# Reshaping an antibody Fv against Mycobacteroides acyl carrier protein

Target sequence: MNSGNGTVHGVHEIIRGLAPLRRDEIATTDRIIDDLGYDSVRAVELCVVLEMEFELRPITETEAIGMRTVGDVVGLVLERIASSSNDECLS

Starting Fv: VH: EVQLVESGGDLVKPGGSLKLSCAASGFTFSDYQMSWVRQTPDKRLEWVATINRDGDRTYYPDTVKGRFTISRDNAKNTLYLQMSSLKSEDTAMYYCTRGIRILPPNGDNGEYWGQGTSVTVSS VL: NIMMTQSPSSLAVSAGEKVTMNCKSSQSDQGNFSWTLRIAWYQQKPGQSPKLLIYWASRRASGVPDRFTGSGSGTDFTLTISSVQTEDLAVYYCHQEPDPEDTTFGGGTKLEIK

The predicted pose of the binder on its target:
């Protein structure tokens, strides 16, 4: 299981590396489309990389719509990793 | 340079067993998902098995599930395919493949295939 | 399971001509966001192992000349070679991997140079 700091860093590097508008650093409040320049194709590519790197179940269209900021993407990944290890508490 | 070298292919009888190996070099082996893909005599390509980076998740098509086992030894940079209950339709060239990975700082978007090792299942 | 249908099964063209070959997936509705992007094209020259040309439907792999173009969406995908060279003699395969347990290759398109 990845640590929270390692996962956050990994997600940030993926988002930054795929971003059409290059930045030396990105912030959790940066908007995927408006600030980083993602289009629909790049958004799908982001999902593929996240799924592969963090071994996530496929990201649905509804979940992808909710990924408006860097922080939203980090939150999605962290939630999916945590729920795979913590589902016993909820069931 | 990335190299994948398969070995262990042979002529075996139906019902027999065989273990294939793939020696990997030129990259950090434990960073990549690995697969076996076979090419049958009619030149069709068929996915055979996939294993994740840590080796704790494996995937198979129904055609080989229960008969084939993919495994890896990350300390030896080696991928394996244990085949059992072999059938004539398992006759093929077996390729070891390294999955594409696009991830800073270790991003390398190349997918690589070995030269293949030949398995013939015949009476 | 996904079936990938390639067409034509073979074709022959003169060097310098444009070639288009097609790949059709039997499924388009898997509910995951990325599944239609997970299309790749491979080139297999005589006596060689397959080589990745195109990934994610339209991205060229490293070292692939820009005369190779992948396109398409939904269930219909194309590989185009804008000006065929003699070294492009090969069989071309499409491939789709919507999830780790359902990955399929097309039957191939053999390209010959007149």
């Amino acid at each position: 299981m990845n640590s929270g700091n390692g996962t956050v860093h990994g997600v940030h590097e993926i988002i930054r590396g795929l971003a059409p508008l290059r930045r030396d650093e990105i912030a959790t409040t940066d908007r995927i489309i408006d600030d980083l320049g993602y289009d629909s194709v790049r958004a799908v590519e982001l999902c593929v990389v996240l799924e592969m790197e963090f071994e996530l179940r496929p990201i649905t269209e509804t979940e992808a719509i909710g990924m408006r900021t860097v922080g939203d993407v980090v939150g999605l990944v962290l939630e999916r990793i945590a729920s795979s290890s913590n589902d016993e508490c909820l069931s | 340079e990335v190299q994948l070298v398969e070995s262990g292919g042979d002529l075996v009888k139906p019902g027999g067993s065989l273990k294939l190996s793939c020696a990997a070099s030129g990259f950090t082996f434990s960073d990549y998902q690995m697969s076996w893909v076979r090419q049958t005599p009619d030149k069709r390509l068929e996915w055979v098995a996939t294993i994740n980076r840590d080796g704790d998740r494996t995937y198979y098509p129904d055609t080989v599930k229960g008969r084939f086992t993919i495994s890896r030894d990350n300390a030896k940079n080696t991928l394996y395919l244990q085949m059992s209950s072999l059938k004539s339709e398992d006759t093929a060239m077996y390729y070891c493949t390294r999955g594409i990975r696009i991830l800073p700082p270790n991003g390398d978007n190349g997918e690589y295939w070995g030269q293949g090792t030949s398995v013939t299942v015949s009476s | 399971n996904i079936m990938m249908t390639q067409s034509p099964s073979s074709l022959a063209v003169s060097a310098g001509e444009k070639v288009t070959m097609n790949c059709k997936s039997s499924q388009s509705d898997q509910g995951n966001f990325s599944w239609t992007l997970r299309i790749a094209w491979y080139q297999q020259k005589p006596g060689q192992s397959p080589k990745l040309l195109i990934y994610w439907a339209s991205r060229r792999a490293s070292g692939v000349p820009d005369r190779f173009t992948g396109s398409g969406s939904g269930t219909d995908f194309t590989l185009t070679i804008s000006s065929v060279q003699t070294e492009d003699l090969a069989v071309y395969y499409c491939h789709q991997e919507p999830d780790p347990e359902d990955t399929t290759f097309g039957g191939g398109t053999k390209l010959e140079i007149k």

The site on this acyl carrier protein combines a hydrophobic helical face, including V44, V48 and V49, with the acidic E45, E51 and E53 and a loop running from E55 to T60. The antibody's VL domain covers the helical face and the end of the loop, while VH gathers around target E53 and E55 and reaches target I14.

Binder residues carry the prefix VH or VL, and numbering is sequential along each chain. Every structure and effect described here is predicted, with no input from binding measurements. Each candidate is compared with the parent sequence, the best design up to that point.

## VH L103Y, VL S34G and VL L37M

In this variant, the predicted interaction with the target is greatly weakened. In the parent, VH L103 rests on target I14, VL S34 hydrogen-bonds to target E51, and VL L37 covers target V44 and E45. The candidate cannot be placed reliably, so the three effects cannot be separated.

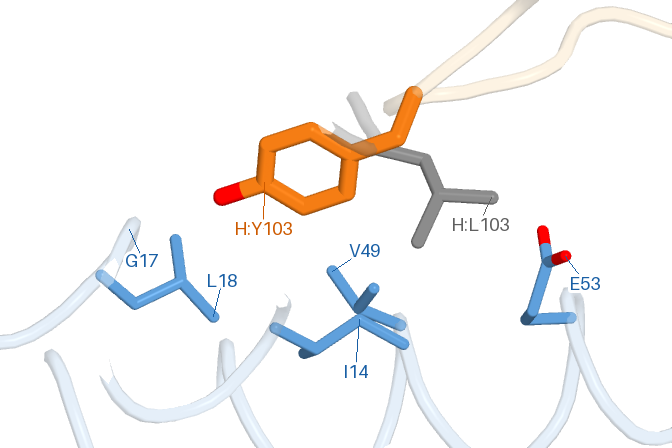
VH L103Y is shown with target I14, G17, L18, V49 and E53, with the old side chain gray, the new one orange and the target residues blue. Here and below, any dashes link polar atoms that lie close in one sampled model; the text counts only contacts that most of the models share.

## VH R57Y and VL L37N

With these swaps, the modelled complex seems far more loosely bound. VH R57 originally donates a hydrogen bond to the backbone of target E55. No dependable arrangement emerges for the candidate, but tyrosine may not reproduce that bond, and polar asparagine may be a poor cover for target V44.

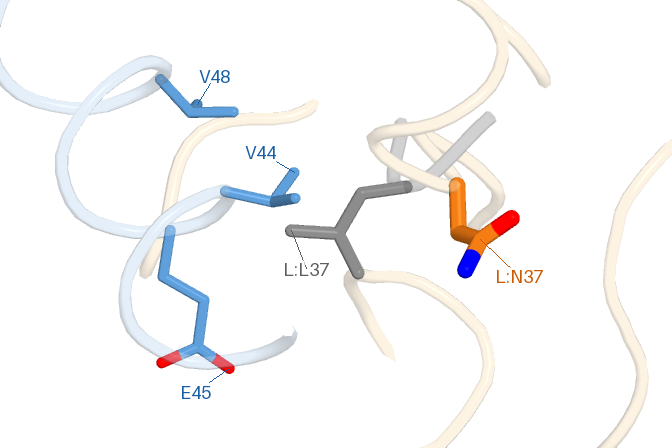
VL L37N is laid onto the parent's pose beside target V44, E45 and V48.

## VH R53M and VL R59E

This variant is expected to bind much less strongly. The parent's VH R53 forms a salt bridge and a backbone hydrogen bond with target E53, while VL R59 pairs with target E45 despite lying near target R42. The new geometry is uncertain, but stripping two positive charges and adding a negative one plausibly works against so acidic a site.

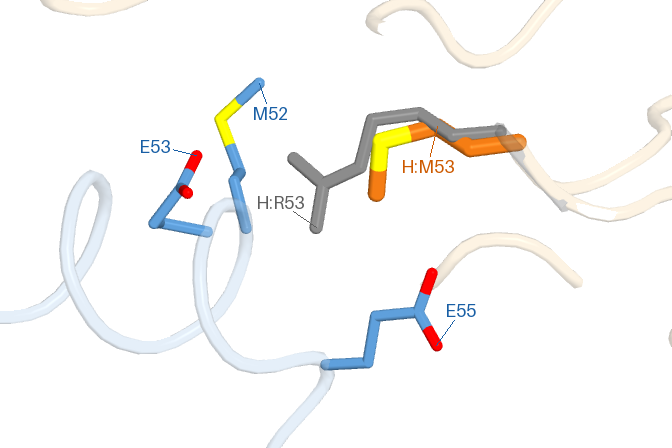
VH R53M is superposed on the parent's pose with target M52, E53 and E55.

## VH L103Y and VL F33I

Where these swaps are made, predicted affinity climbs, and both enter the parent sequence. In CDR-H3, VH Y103 keeps leucine's contact with target I14, extends to V49 and E53, and hydrogen-bonds to the E13 backbone. In CDR-L1, VL I33 gives up target E61 but retains the packing on V44, C47 and A64 and the backbone bond to I59.

Elsewhere, VH I102 meets target M52 and VH R57 bonds to target S84. Against that, VH R53 loses its salt bridge to target E53, VL R38 leaves target V48, and VL D29 approaches the like-charged target E61. Tyrosine's larger surface and hydroxyl may help, although neither swap is isolated. Its presence here suggests that the first candidate suffered from its VL changes.

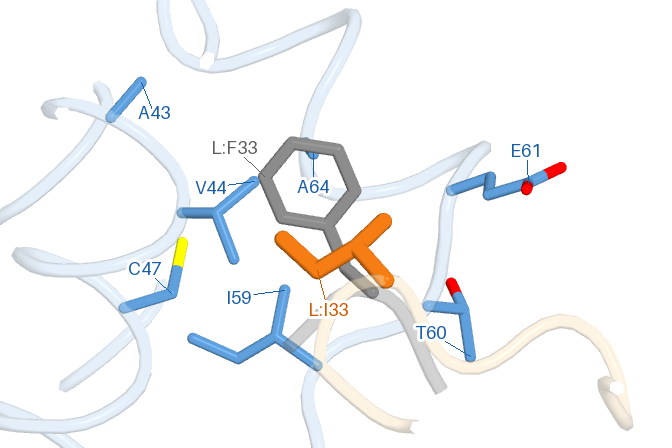
VL F33I appears among target A43, V44, C47, I59, T60, E61 and A64.

## VH N52T and VH D54A

These CDR-H2 swaps are predicted to strengthen binding, and both are carried forward. VH T52 still lies against target E55 but lacks asparagine's hydrogen bond to it. VH Q33 now supplies one, and VH R53 gains a bond to the backbone of target M52. VH position 54 has no persistent contact before or after, though removing its negative charge may ease repulsion from the acidic surface.

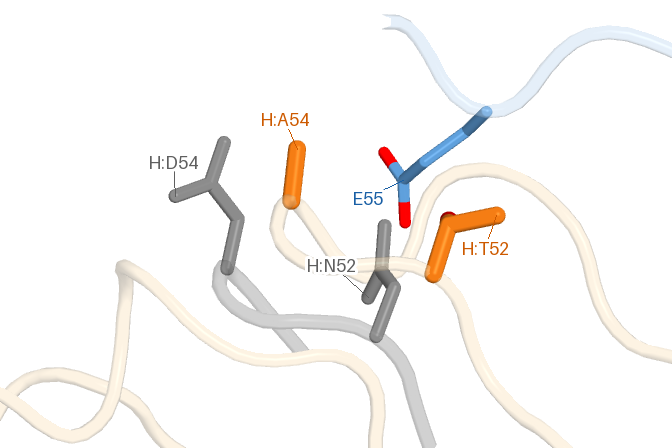
VH N52T and VH D54A are shown with target E55.

## VH R53Y and VL R38N

In this candidate, the computed interaction is sharply weakened. By now the parent's VH R53 bonds to the backbones of target M52 and E53 and forms a salt bridge with E55, while VL R38 pairs with target E51. Neither replacement is charged, a likely handicap, although the candidate has no trustworthy structure to confirm it.

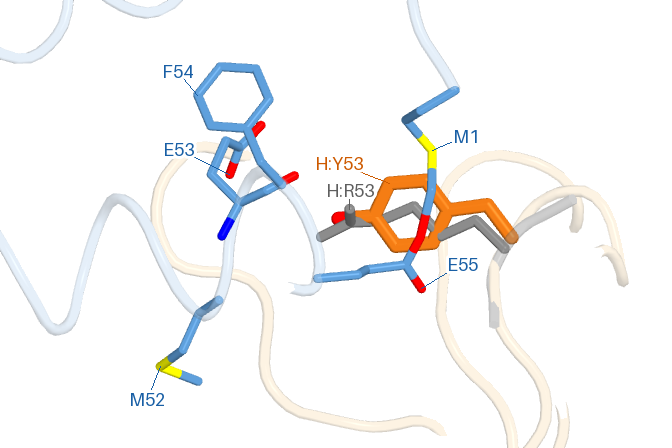
VH R53Y is laid onto the parent's pose near target M1, M52, E53, F54 and E55.

## VH R101H and VL E101Y

With this pair, the predicted complex seems much more loosely bound. Both original residues form salt bridges, VH R101 with target E53 and VL E101 with target R57. The new contacts are unresolved, but neither tyrosine nor the shorter, mostly neutral histidine is likely to sustain such a pairing.

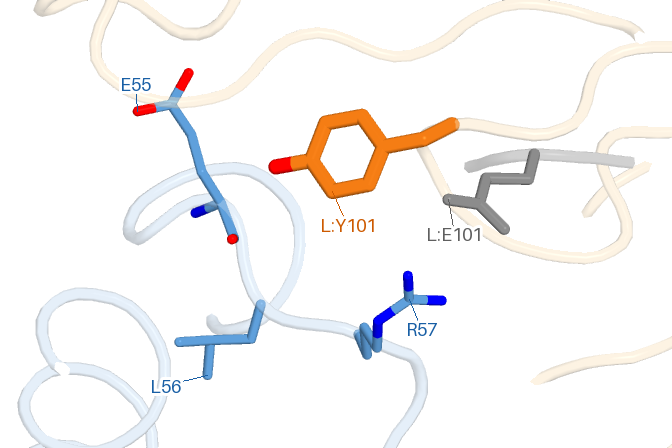
VL E101Y is superposed on the parent's pose beside target E55, L56 and R57.

## VL G31L and VL E101S

This variant is expected to bind about as strongly as the parent, which is retained. VL L31 keeps glycine's bond to target E61, which joins backbone to backbone. VL S101 loses the salt bridge to target R57, while smaller shifts include VL P100 settling on target P58. The bridge therefore seems dispensable here, which casts suspicion on VH R101H in the preceding candidate.

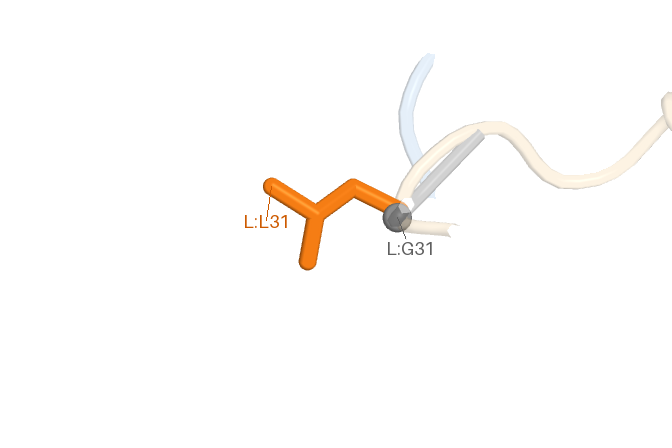
VL G31L is shown with no target residue close enough to draw.

## VH I100M, VL D99S and VL T103S

Where these three swaps are made, computed affinity rises, and all join the parent sequence. VH I100 only grazes target M52, whereas the longer, flexible methionine packs against it. In CDR-L3, VL S99 trades aspartate's salt bridge with target R57 for a glancing contact with P58, and VL position 103 has no lasting contact in either form. The bond between VH R57 and target S84 also disappears. Better hydrophobic packing may outweigh these polar losses, but the credit belongs to the group.

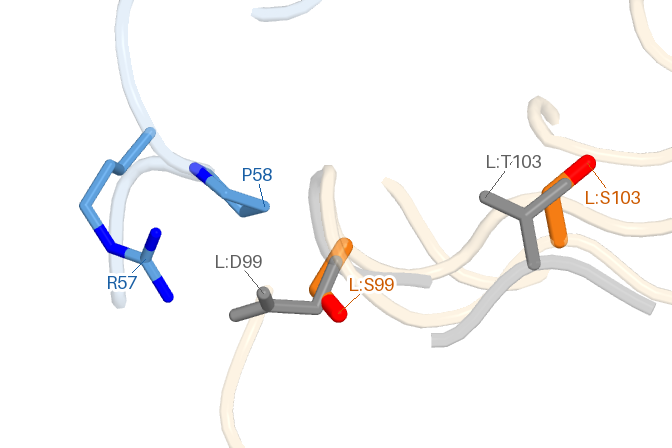
VL D99S and VL T103S appear with target R57 and P58.

## VH R101N, VL L37I and VL W56L

These swaps are predicted to weaken binding greatly. VH N101 merely brushes target E53, where arginine forms a salt bridge, and VL I37 keeps target V44 and V48 but loses E45. The broad ring of VL W56 in CDR-L2 spans target E45, V48, V49 and M52, whereas leucine reaches only V48. Lost charge pairing and thinner coverage of the helix may both contribute.

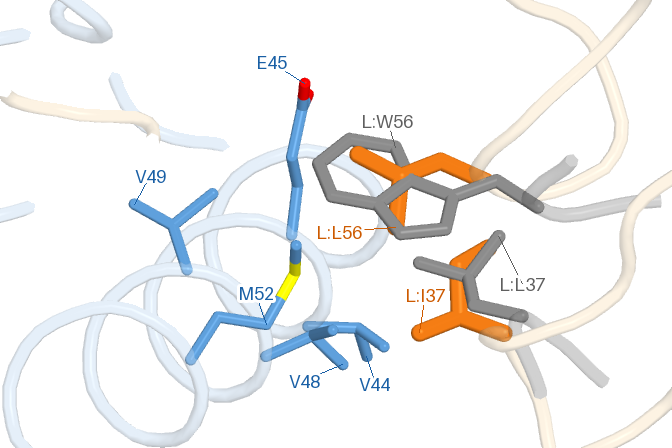
VL W56L and VL L37I are shown with target V44, E45, V48, V49 and M52.

## VL L37P and VL R59S

In this variant, the modelled interaction is severely weakened. VL L37 lies across target V44, E45 and V48, and VL R59 pairs with target E45, but neither replacement holds a stable contact. Serine lacks arginine's reach and charge, and proline may distort CDR-L1.

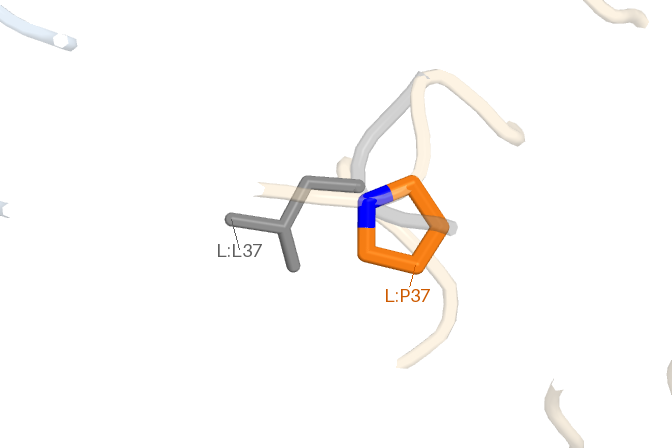
VL L37P is shown with the old binder laid onto the new pose and no target residue near enough to draw.

## VH R53N and VL G31H

With these swaps, the computed complex seems far more loosely bound. The candidate finds no reliable placement. VL position 31 has already accepted leucine without losing its backbone bond to target E61, so the likelier cause is that short, neutral asparagine cannot replace the VH R53 network around target M52, E53 and E55. A penalty from histidine remains possible.

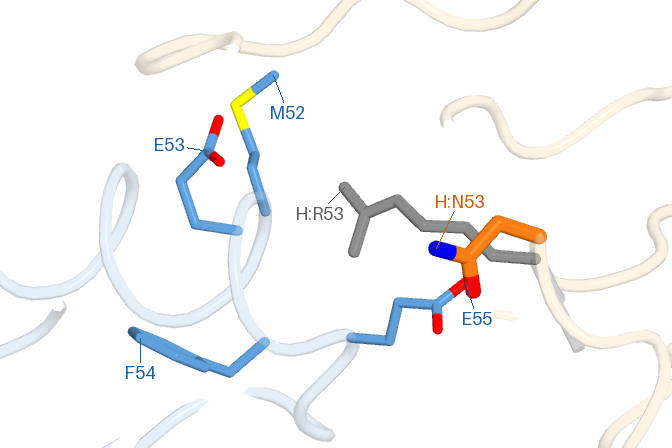
VH R53N is laid onto the parent's pose with target M52, E53, F54 and E55.

## VH Q33N and VH R101N

This variant is expected to bind much less strongly. In the parent, VH Q33 of CDR-H1 hydrogen-bonds to target E55 and VH R101 pairs with target E53. Both swaps shorten a side chain and one removes a charge, which may leave the glutamates poorly partnered, although the new structure is too uncertain to show this.

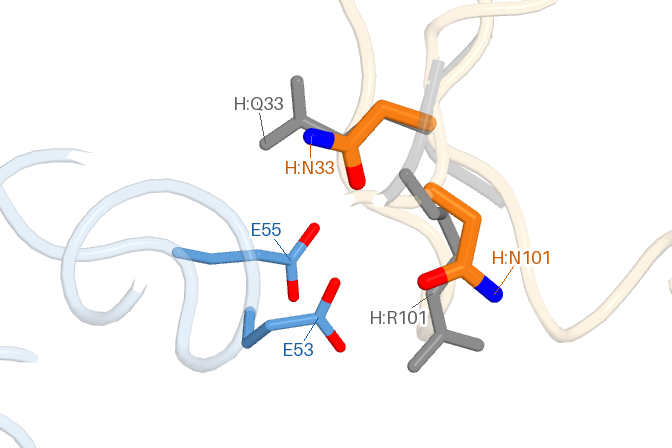
VH Q33N and VH R101N are superposed on the parent's pose beside target E53 and E55.

## VL I33N and VL P100W

Where this pair is introduced, predicted affinity falls, though less steeply than in the preceding candidate. VL N33 still touches target V44 but loses isoleucine's contact with C47 and its backbone bond to I59. VL P100 only skims target R57 and P58, while tryptophan rests on target L56, and the VL E101 salt bridge is lost. The new packing apparently fails to offset a polar residue in a hydrophobic spot.

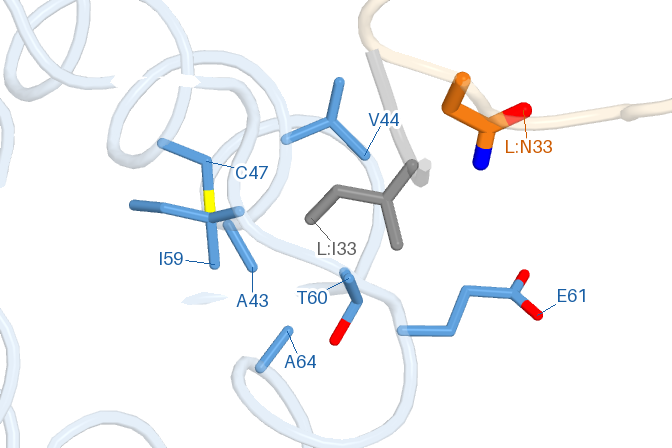
VL I33N appears among target A43, V44, C47, I59, T60, E61 and A64.

## VH Q33R and VH Y103D

These swaps are predicted to weaken binding by a wide margin. Despite its complementary charge, VH R33 scarcely contacts target E55 and loses glutamine's hydrogen bond. VH D103 keeps none of tyrosine's contacts with target E13, I14 and E53, and the VL E101 bridge again disappears. Arginine may fit poorly here, while aspartate is probably repelled by the two glutamates.

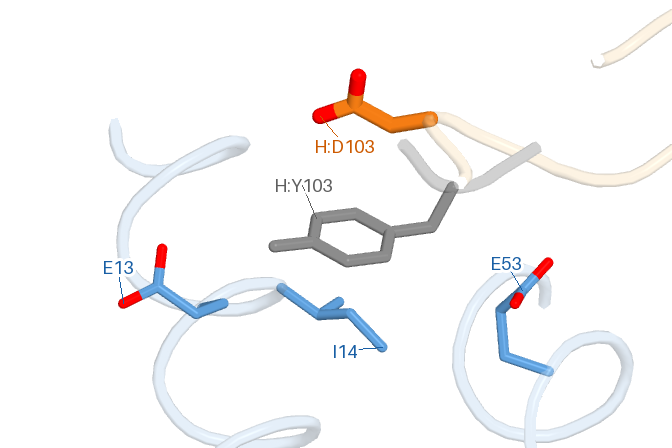
VH Y103D is shown with target E13, I14 and E53.

## The resulting design and the target's preferences

The best design carries VH N52T, D54A, I100M and L103Y with VL F33I, D99S and T103S. It is predicted to bind far better than the starting Fv, through a confidently modelled interface.

Final Fv: VH: EVQLVESGGDLVKPGGSLKLSCAASGFTFSDYQMSWVRQTPDKRLEWVATITRAGDRTYYPDTVKGRFTISRDNAKNTLYLQMSSLKSEDTAMYYCTRGMRIYPPNGDNGEYWGQGTSVTVSS VL: NIMMTQSPSSLAVSAGEKVTMNCKSSQSDQGNISWTLRIAWYQQKPGQSPKLLIYWASRRASGVPDRFTGSGSGTDFTLTISSVQTEDLAVYYCHQEPSPEDSTFGGGTKLEIK

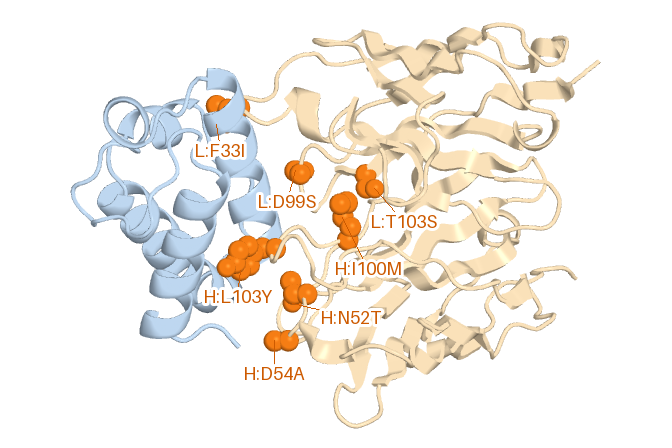
The final complex shows the target in pale blue and the binder in pale orange, with side chains that differ from the start as orange spheres.

The predictions favor long, positive side chains facing the target's glutamates: VH R53 at E55, VH R101 at E53, VL R38 at E51 and VL R59 at E45. Every candidate replacing one of these fares much worse, although always alongside other swaps. Neutral hydrogen bonding completes the pattern, with VH Q33 at target E55 and VL S34 at target E51.

They also favor substantial hydrophobic cover: VL I33 on target V44 and C47, VL L37 and the broad VL W56 along the helix, VH M100 and VH I102 on target M52, and the aromatic VH Y103 on target I14. Salt bridges to target R57 appear less important. The changes they discourage are neutralizing the four arginines, shrinking VL W56, making the hydrophobic contacts polar, placing acids beside target glutamates, and adding positive charge where it displaces a well-fitted hydrogen bond.